The starting design was an 80-residue minibinder with two helices, directed against a bacterial addiction module antidote protein. All structures and outcomes described here are model predictions, untested by experiment.

Target sequence: MNKSNPLACAPFDASNYLDSEDTIAEYLAAALENPDPEAFLVAIRDVAKARGKITDNLYKELKPGAQPRFETVRQMIAALGVRFNVVTAQQSHA

Starting binder sequence: SIYEELKENLTSIKIGLRVIMKRLEKALNYLIEKAKERGDEEAVEKIEEIMKESMKILEELEEIVEEELEIVEEKIEEEN

A model of the two together, with the target as the first chain:
């Protein structure tokens, strides 16, 4: 058979769906809530890919098992146009 | 390896599910607030039921993704 398989699917790639600043912020925030600490590093990689900013240095800091220092993480997200914003965990009133 | 790439993709899917859950919860809470403002207690009850059922479905899907992650992580360990 010399034709493509019509049932073939492209691999999932989250970076294809990170197409607004609000979505990127929500995605990173959701990744921080994931109990797997590597999830945030995966999310940074997805955002970097979506913005076309994958570099060798970034890739090194995002390898499986990486434990970058907080300042490194802050620099990575700043390079992606993102900053942390801190809010308290207080319950709001209706 | 192919399994390491799959692990990253499943992790991204799990993060995306959490975003969807938060967006849906926010939208339904908005509708609940509007129903409360007009005193429509039947609508409040119905919307709360929809939220409960929807979150249950999304949580079950999240569990399926986590089960696949465990399998993939086991395969990665076999490669190492």
């Amino acid at each position: 058979m010399n034709k493509s398989n019509p049932l073939a699917c492209a691999p999932f790639d989250a970076s294809n769906y990170l197409d607004s600043e609000d979505t990127i912020a929500e995605y990173l925030a959701a990744a921080l809530e994931n109990p797997d600490p590597e999830a945030f590093l995966v999310a940074i990689r997805d955002v970097a890919k979506a913005r076309g900013k994958i570099t060798d240095n970034l890739y090194k800091e995002l390898k499986p098992g990486a434990q970058p220092r907080f300042e490194t993480v802050r620099q990575m997200i700043a390079a992606l146009g993102v900053r942390f914003n801190v809010v308290t965990a207080q319950q709001s009133h209706a | 390896s192919i399994y390491e790439e799959l692990k990253e993709n499943l992790t991204s899917i799990k993060i995306g599910l959490r975003v969807i859950m938060k967006r849906l919860e926010k939208a339904l809470n908005y509708l609940i607030e509007k129903a409360k403002e007009r005193g429509d207690e039947e609508a409040v009850e119905k919307i709360e039921e929809i939220m409960k059922e929807s979150m249950k479905i999304l949580e079950e899907l999240e569990e399926i993704v986590e089960e696949e992650l465990e399998i993939v992580e086991e395969k990665i360990e076999e490669e190492n």

The binder lay against the target along its first helix. Binder T11, I13, I15, R18 and V19 covered a largely nonpolar surface formed by target F12, Y27, A30, A31, A39 and V42, while binder S12 hydrogen-bonded to target Y27 and D46. Binder K7, E8, K22 and R23 formed salt bridges with target E38, R45, E33 and E26, respectively, and R23 also hydrogen-bonded to target T23. On the second helix, binder E73 lay near the like-charged target D36.

All substitutions below are in the binder, and each variant was built from the incumbent, the best design up to that point.

## Variant 1: N9Y+V19N+K22N

Predicted binding strength for N9Y+V19N+K22N was far lower than for the incumbent, and the variant could not be placed reliably on the target. In the first helix, N9 had only grazed target F12, V19 had rested against target E26 and Y27, and K22 had paired with target E33. A polar asparagine may suit the site beside Y27 poorly, but no substitution was isolated.

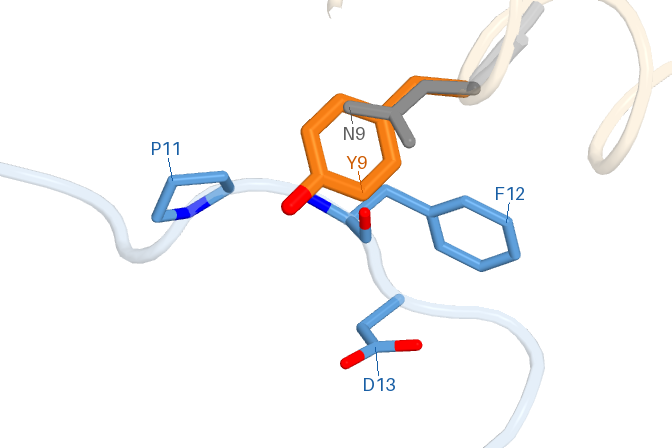
N9Y laid onto the earlier design's pose near target P11, F12 and D13, with the old side chain gray, the new one orange and target residues blue. Throughout, dashed lines are the polar contacts of just the one model drawn; the text follows the consensus of the predictions, so the two can differ.

## Variant 2: V19A+K22P+R23Q

According to the prediction, V19A+K22P+R23Q bound far worse than the incumbent, and no dependable complex emerged. Alanine offered less surface to target Y27, and the charges that had paired with target E33 and E26 were gone. Proline, lacking a backbone NH, may also have disrupted the first helix.

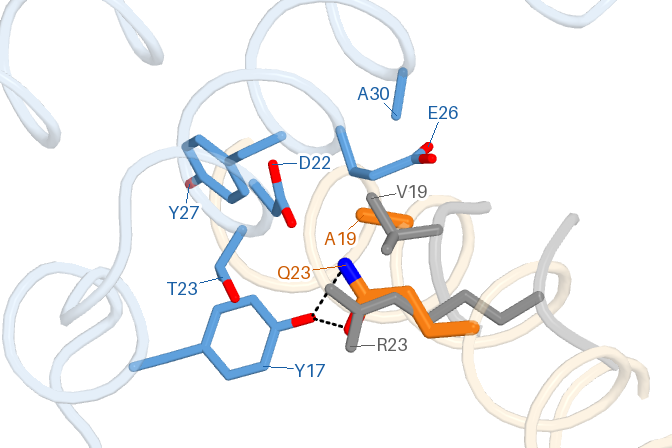
R23Q and V19A with target T23, E26, Y27 and A30.

## Variant 3: T11W+G16V

Were the binder to take on T11W+G16V, the expected result would be weaker binding. W11 kept threonine's contacts with target A39 and V42 and also reached N34 and D36. G16 had skimmed target Y27, whereas V16 met target F12. Binder S12 gained contact with F12 but lost its hydrogen bond to Y27. The added bulk may have disturbed a close fit despite touching more of the target.

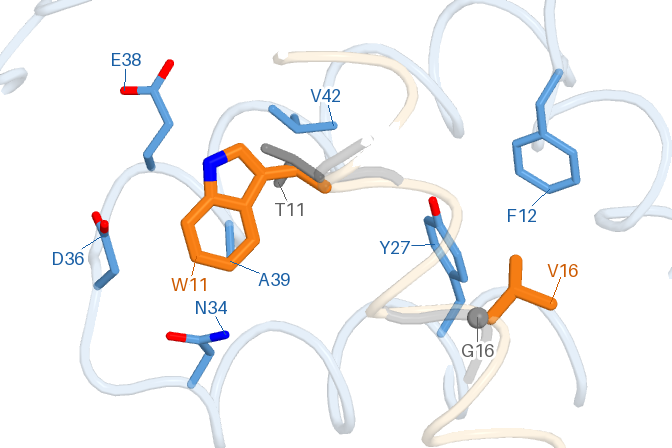
T11W and G16V with target F12, Y27, N34, D36, A39 and V42.

## Variant 4: K7Y+I15W+R23N

In the model, K7Y+I15W+R23N bound much less strongly than the incumbent, and its position was uncertain. The substitutions removed the charged partners of target E38 and E26. Tryptophan may also have been too large for the space I15 had filled among target Y27, A30, A31 and A39.

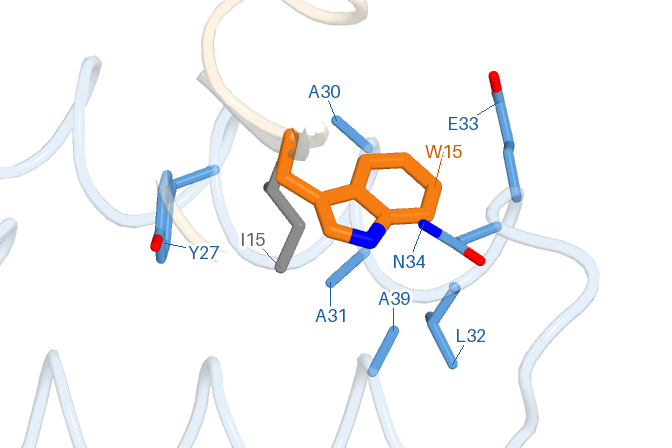
I15W laid onto the earlier design's pose near target Y27, A30, A31 and A39.

## Variant 5: N9E+S12P+R23D

N9E+S12P+R23D greatly weakened predicted binding and left no trustworthy binding arrangement. Proline removed the S12 hydroxyl that had bonded to target Y27 and D46, and may have distorted the helix. Binder D23 would bring negative charge toward target E26, and binder E9 toward the nonpolar target F12. Any of these could have contributed.

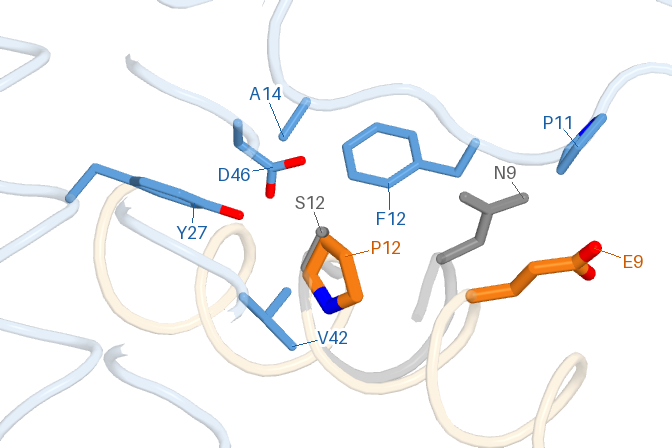
S12P and N9E with target P11, F12, Y27 and D46.

## Variant 6: I13V+I15L+K22Y

With I13V+I15L+K22Y, computed affinity fell relative to the incumbent. V13 still touched target F12, as binder S12 now did too. L15 kept target Y27, A30 and A31 but lost A39, suggesting that leucine's different branching fitted this site less well. Y22 leaned against target E26 instead of pairing with E33. The starting design remained the incumbent.

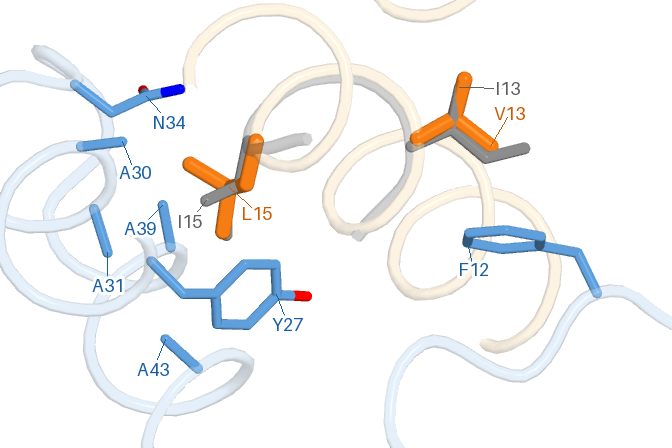
I15L and I13V with target F12, Y27, A30, A31 and A39.

## Variant 7: N9M+K22N

Predicted binding strength for N9M+K22N was higher than for the incumbent, and both substitutions were carried forward. Where N9 had only brushed target F12, M9 settled against P11 and F12, a loop surface suited to a flexible nonpolar side chain. N22 gave up the salt bridge and barely reached target E33, though binder R18 paired with E33 in this design. Methionine was the plausible source of the gain, but it was not tested alone.

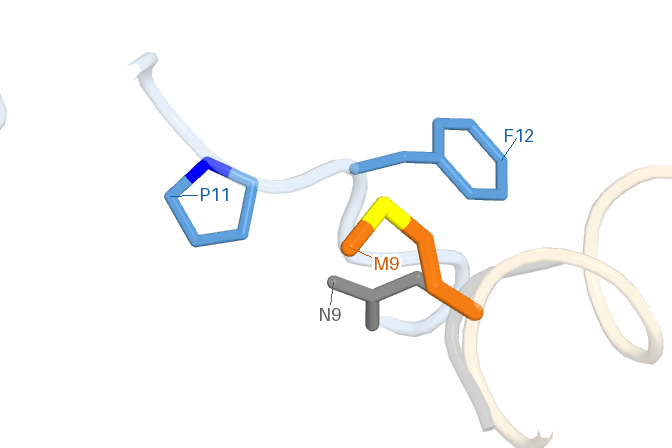
N9M with target P11 and F12.

## Variant 8: S12V+I15L

According to the prediction, S12V+I15L bound far worse than the new incumbent and could not be docked with confidence. S12 had touched target F12 and hydrogen-bonded to target D46, a bond that valine's side chain cannot make. Leucine again replaced the isoleucine that had reached target A39, so the loss could not be assigned to either position.

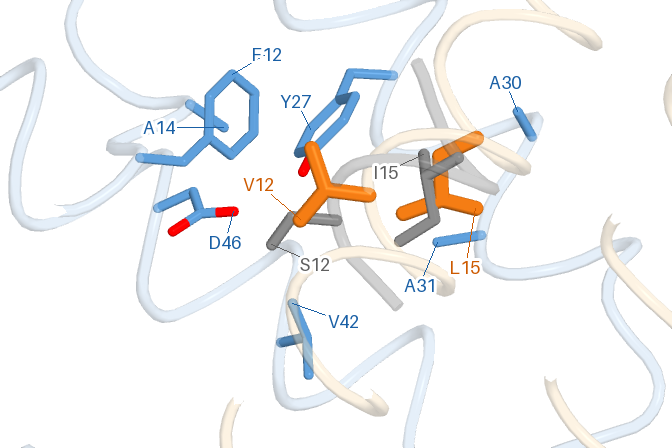
I15L and S12V with target F12, Y27, A30, A31 and D46.

## Variant 9: I15T+R18N

Were the binder to take on I15T+R18N, a large loss of binding would be expected. The model found no reliable placement. Threonine is smaller and more polar than the isoleucine that had covered target Y27 and the nearby alanines. Asparagine lacks the length and charge with which R18 had lain across target A30 and paired with E33.

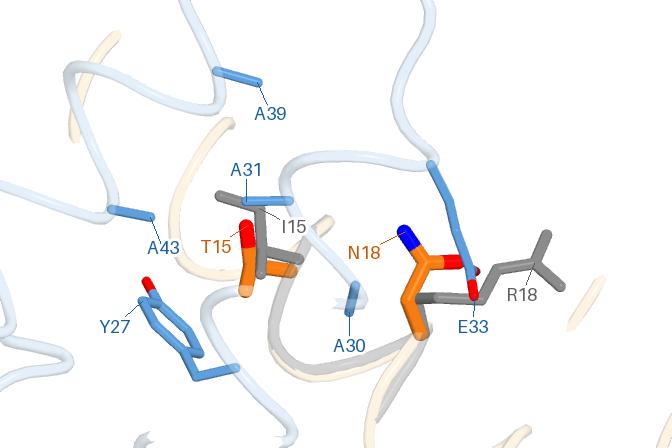
I15T and R18N laid onto the earlier design's pose near target Y27, A30, A31, E33 and A39.

## Variant 10: L6E+E25R+M51K

In the model, L6E+E25R+M51K bound more strongly than the incumbent, and it took that design's place. Positions 6 and 25 in the first helix and 51 in the second made no persistent contact with the target before or after. The contacts therefore did not explain the gain, which may have come from the binder's own fold or overall charge.

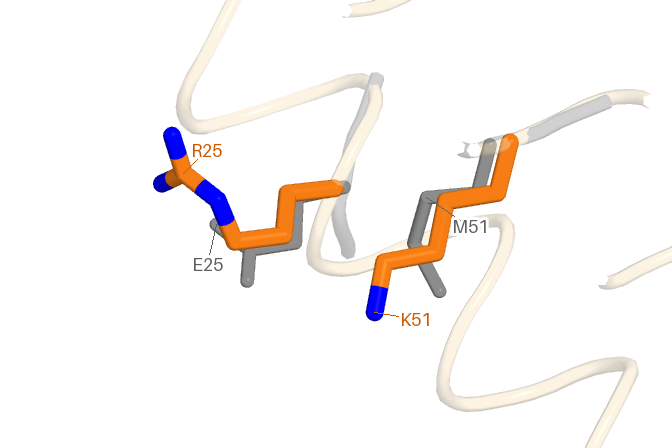
E25R and M51K, with no target residue close enough to be drawn.

## Variant 11: I15L+R23I

I15L+R23I greatly weakened predicted binding. L15 again lost target A39. I23 only grazed target T23, giving up arginine's hydrogen bond to it and the salt bridge with target E26. Binder N22 and K26 formed new interactions with E26, while binder R18 and N22 lost their hold on target E33. The new pairings apparently did not make up for these losses.

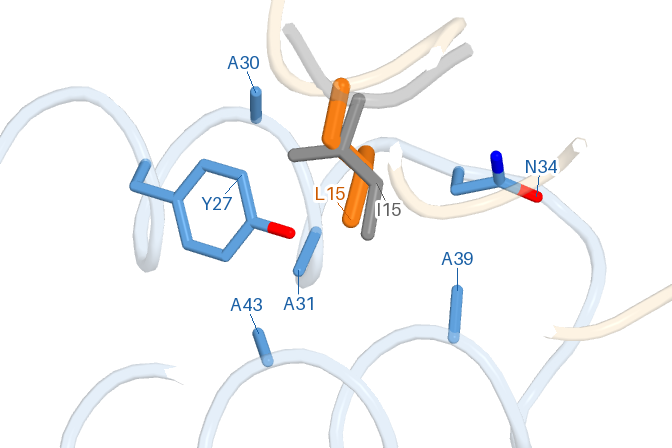
I15L with target Y27, A30, A31 and A39.

## Variant 12: E8Q+I13D+I15A

With E8Q+I13D+I15A, computed affinity fell sharply, and the complex was poorly defined. Glutamine removed the charge that had paired with target R45, aspartate put a charge where I13 had met target F12, and alanine probably left a gap beside target Y27. Each was a plausible liability.

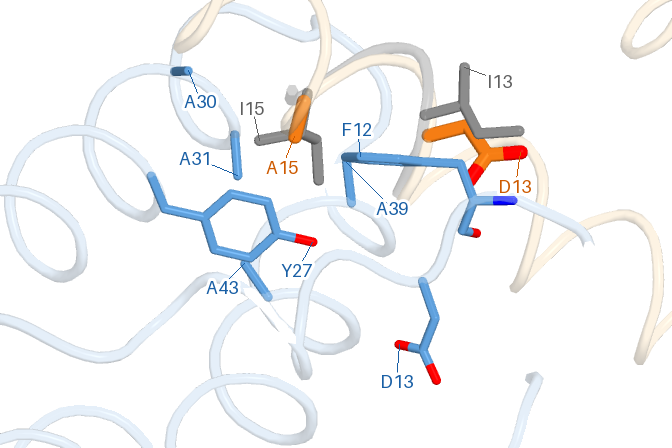
I15A and I13D with target F12, Y27, A30, A31 and A39.

## Variant 13: I13M+L69I

Predicted binding strength for I13M+L69I was higher than for the incumbent, and both substitutions were retained. M13 lay against target F12, as isoleucine had, while position 69 in the second helix had no lasting target contact in either form. Binder S12 lost a hydrogen bond to target Y27. Methionine may have conformed better to the F12 ring, but the contacts alone did not account for the gain.

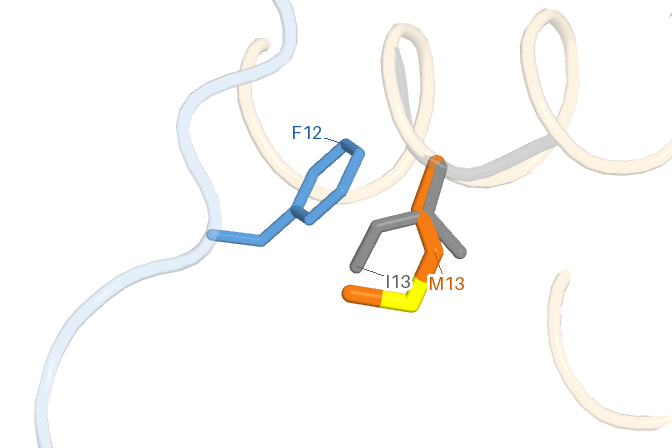
I13M with target F12.

## Variant 14: E8D+R18Q+E68K

According to the prediction, E8D+R18Q+E68K bound worse than the incumbent. D8 kept the salt bridge with target R45 and also rested against V42 and R45. Q18 still touched target A30 but lost E33, with which a neutral side chain cannot form a salt bridge. Position 68, in the second helix, stayed off the interface. Binder N22 also lost its hydrogen bond to E33, and binder E4 its contact with target P64.

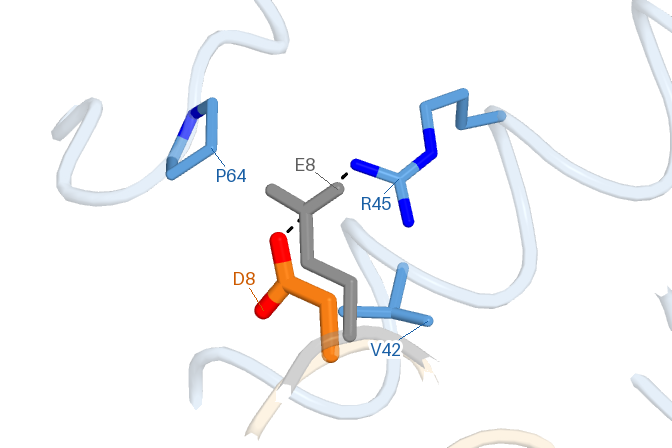
E8D with target V42, R45 and P64.

## Variant 15: E8D+E68K

Were the binder to take on E8D+E68K, essentially no change in binding would be expected, and the incumbent was kept. D8 preserved the salt bridge with target R45, K68 made no steady target contact, and binder M9 lost touch with target P11. Because this variant differed from the previous one only in keeping R18, the comparison implicated R18Q in that loss, probably through the missing salt bridge with target E33.

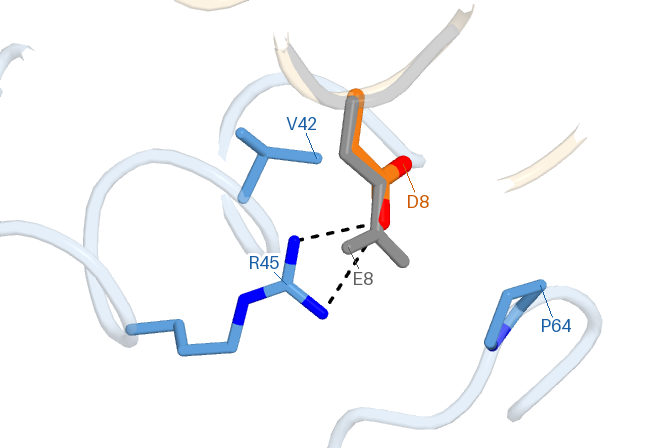
E8D with target V42, R45 and P64.

## Variant 16: M9D+R23E

In the model, M9D+R23E bound much less strongly than the incumbent. D9 scarcely reached target P11 and F12, which methionine had covered. E23 lost the hydrogen bond to target T23 and set a like charge beside target E26. Binder K26 gained a salt bridge with E26, while binder N22 lost its bond to target E33. Lost nonpolar contact and charge repulsion probably both contributed.

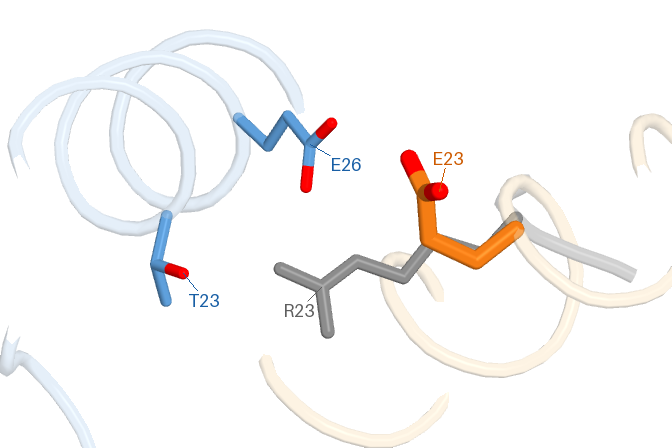
R23E with target T23 and E26.

## Final design and interface preferences

The best design was variant 13, carrying L6E+N9M+I13M+K22N+E25R+M51K+L69I. It was predicted to bind far better than the starting design, with a confidently modelled interface.

Final binder sequence: SIYEEEKEMLTSMKIGLRVIMNRLRKALNYLIEKAKERGDEEAVEKIEEIKKESMKILEELEEIVEEEIEIVEEKIEEEN

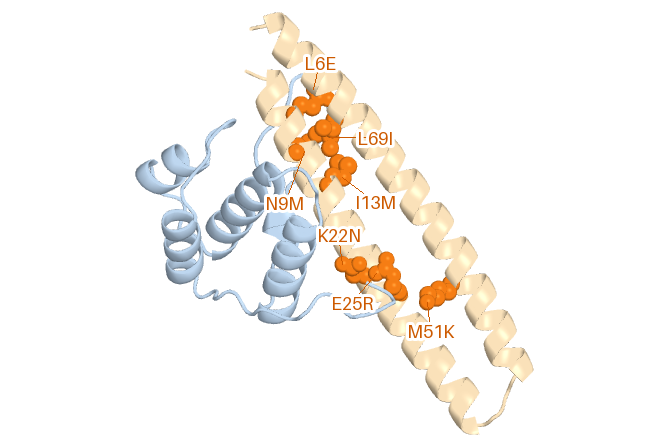
The whole final complex, with the target pale blue, the binder pale orange and side chains that differ from the start as orange spheres.

The predictions favored an unbroken first helix with a closely fitted nonpolar center. Binder I15 covered target Y27, A30, A31 and A39, flanked by binder T11 against target A39 and V42, and binder V19 against target E26 and Y27. Methionines at binder positions 9 and 13 suited the target's P11–F12 loop, and the small binder S12 supplied a hydrogen bond to target D46.

Around this center, the predictions favored complementary charges: binder R18 for target E33, binder R23 for target E26 and T23, binder K7 for target E38, and either glutamate or aspartate at binder position 8 for target R45. Binder position 22 tolerated a neutral asparagine.

Every variant that replaced binder S12, I15, R18, V19 or R23 had weaker predicted binding, even when the change was as mild as I15L. So did those with proline in the first helix, the bulky T11W+G16V pair, or acidic residues facing target F12 or E26. Because substitutions were made in groups, these preferences were mostly inferred from combinations, with R18 the most directly supported.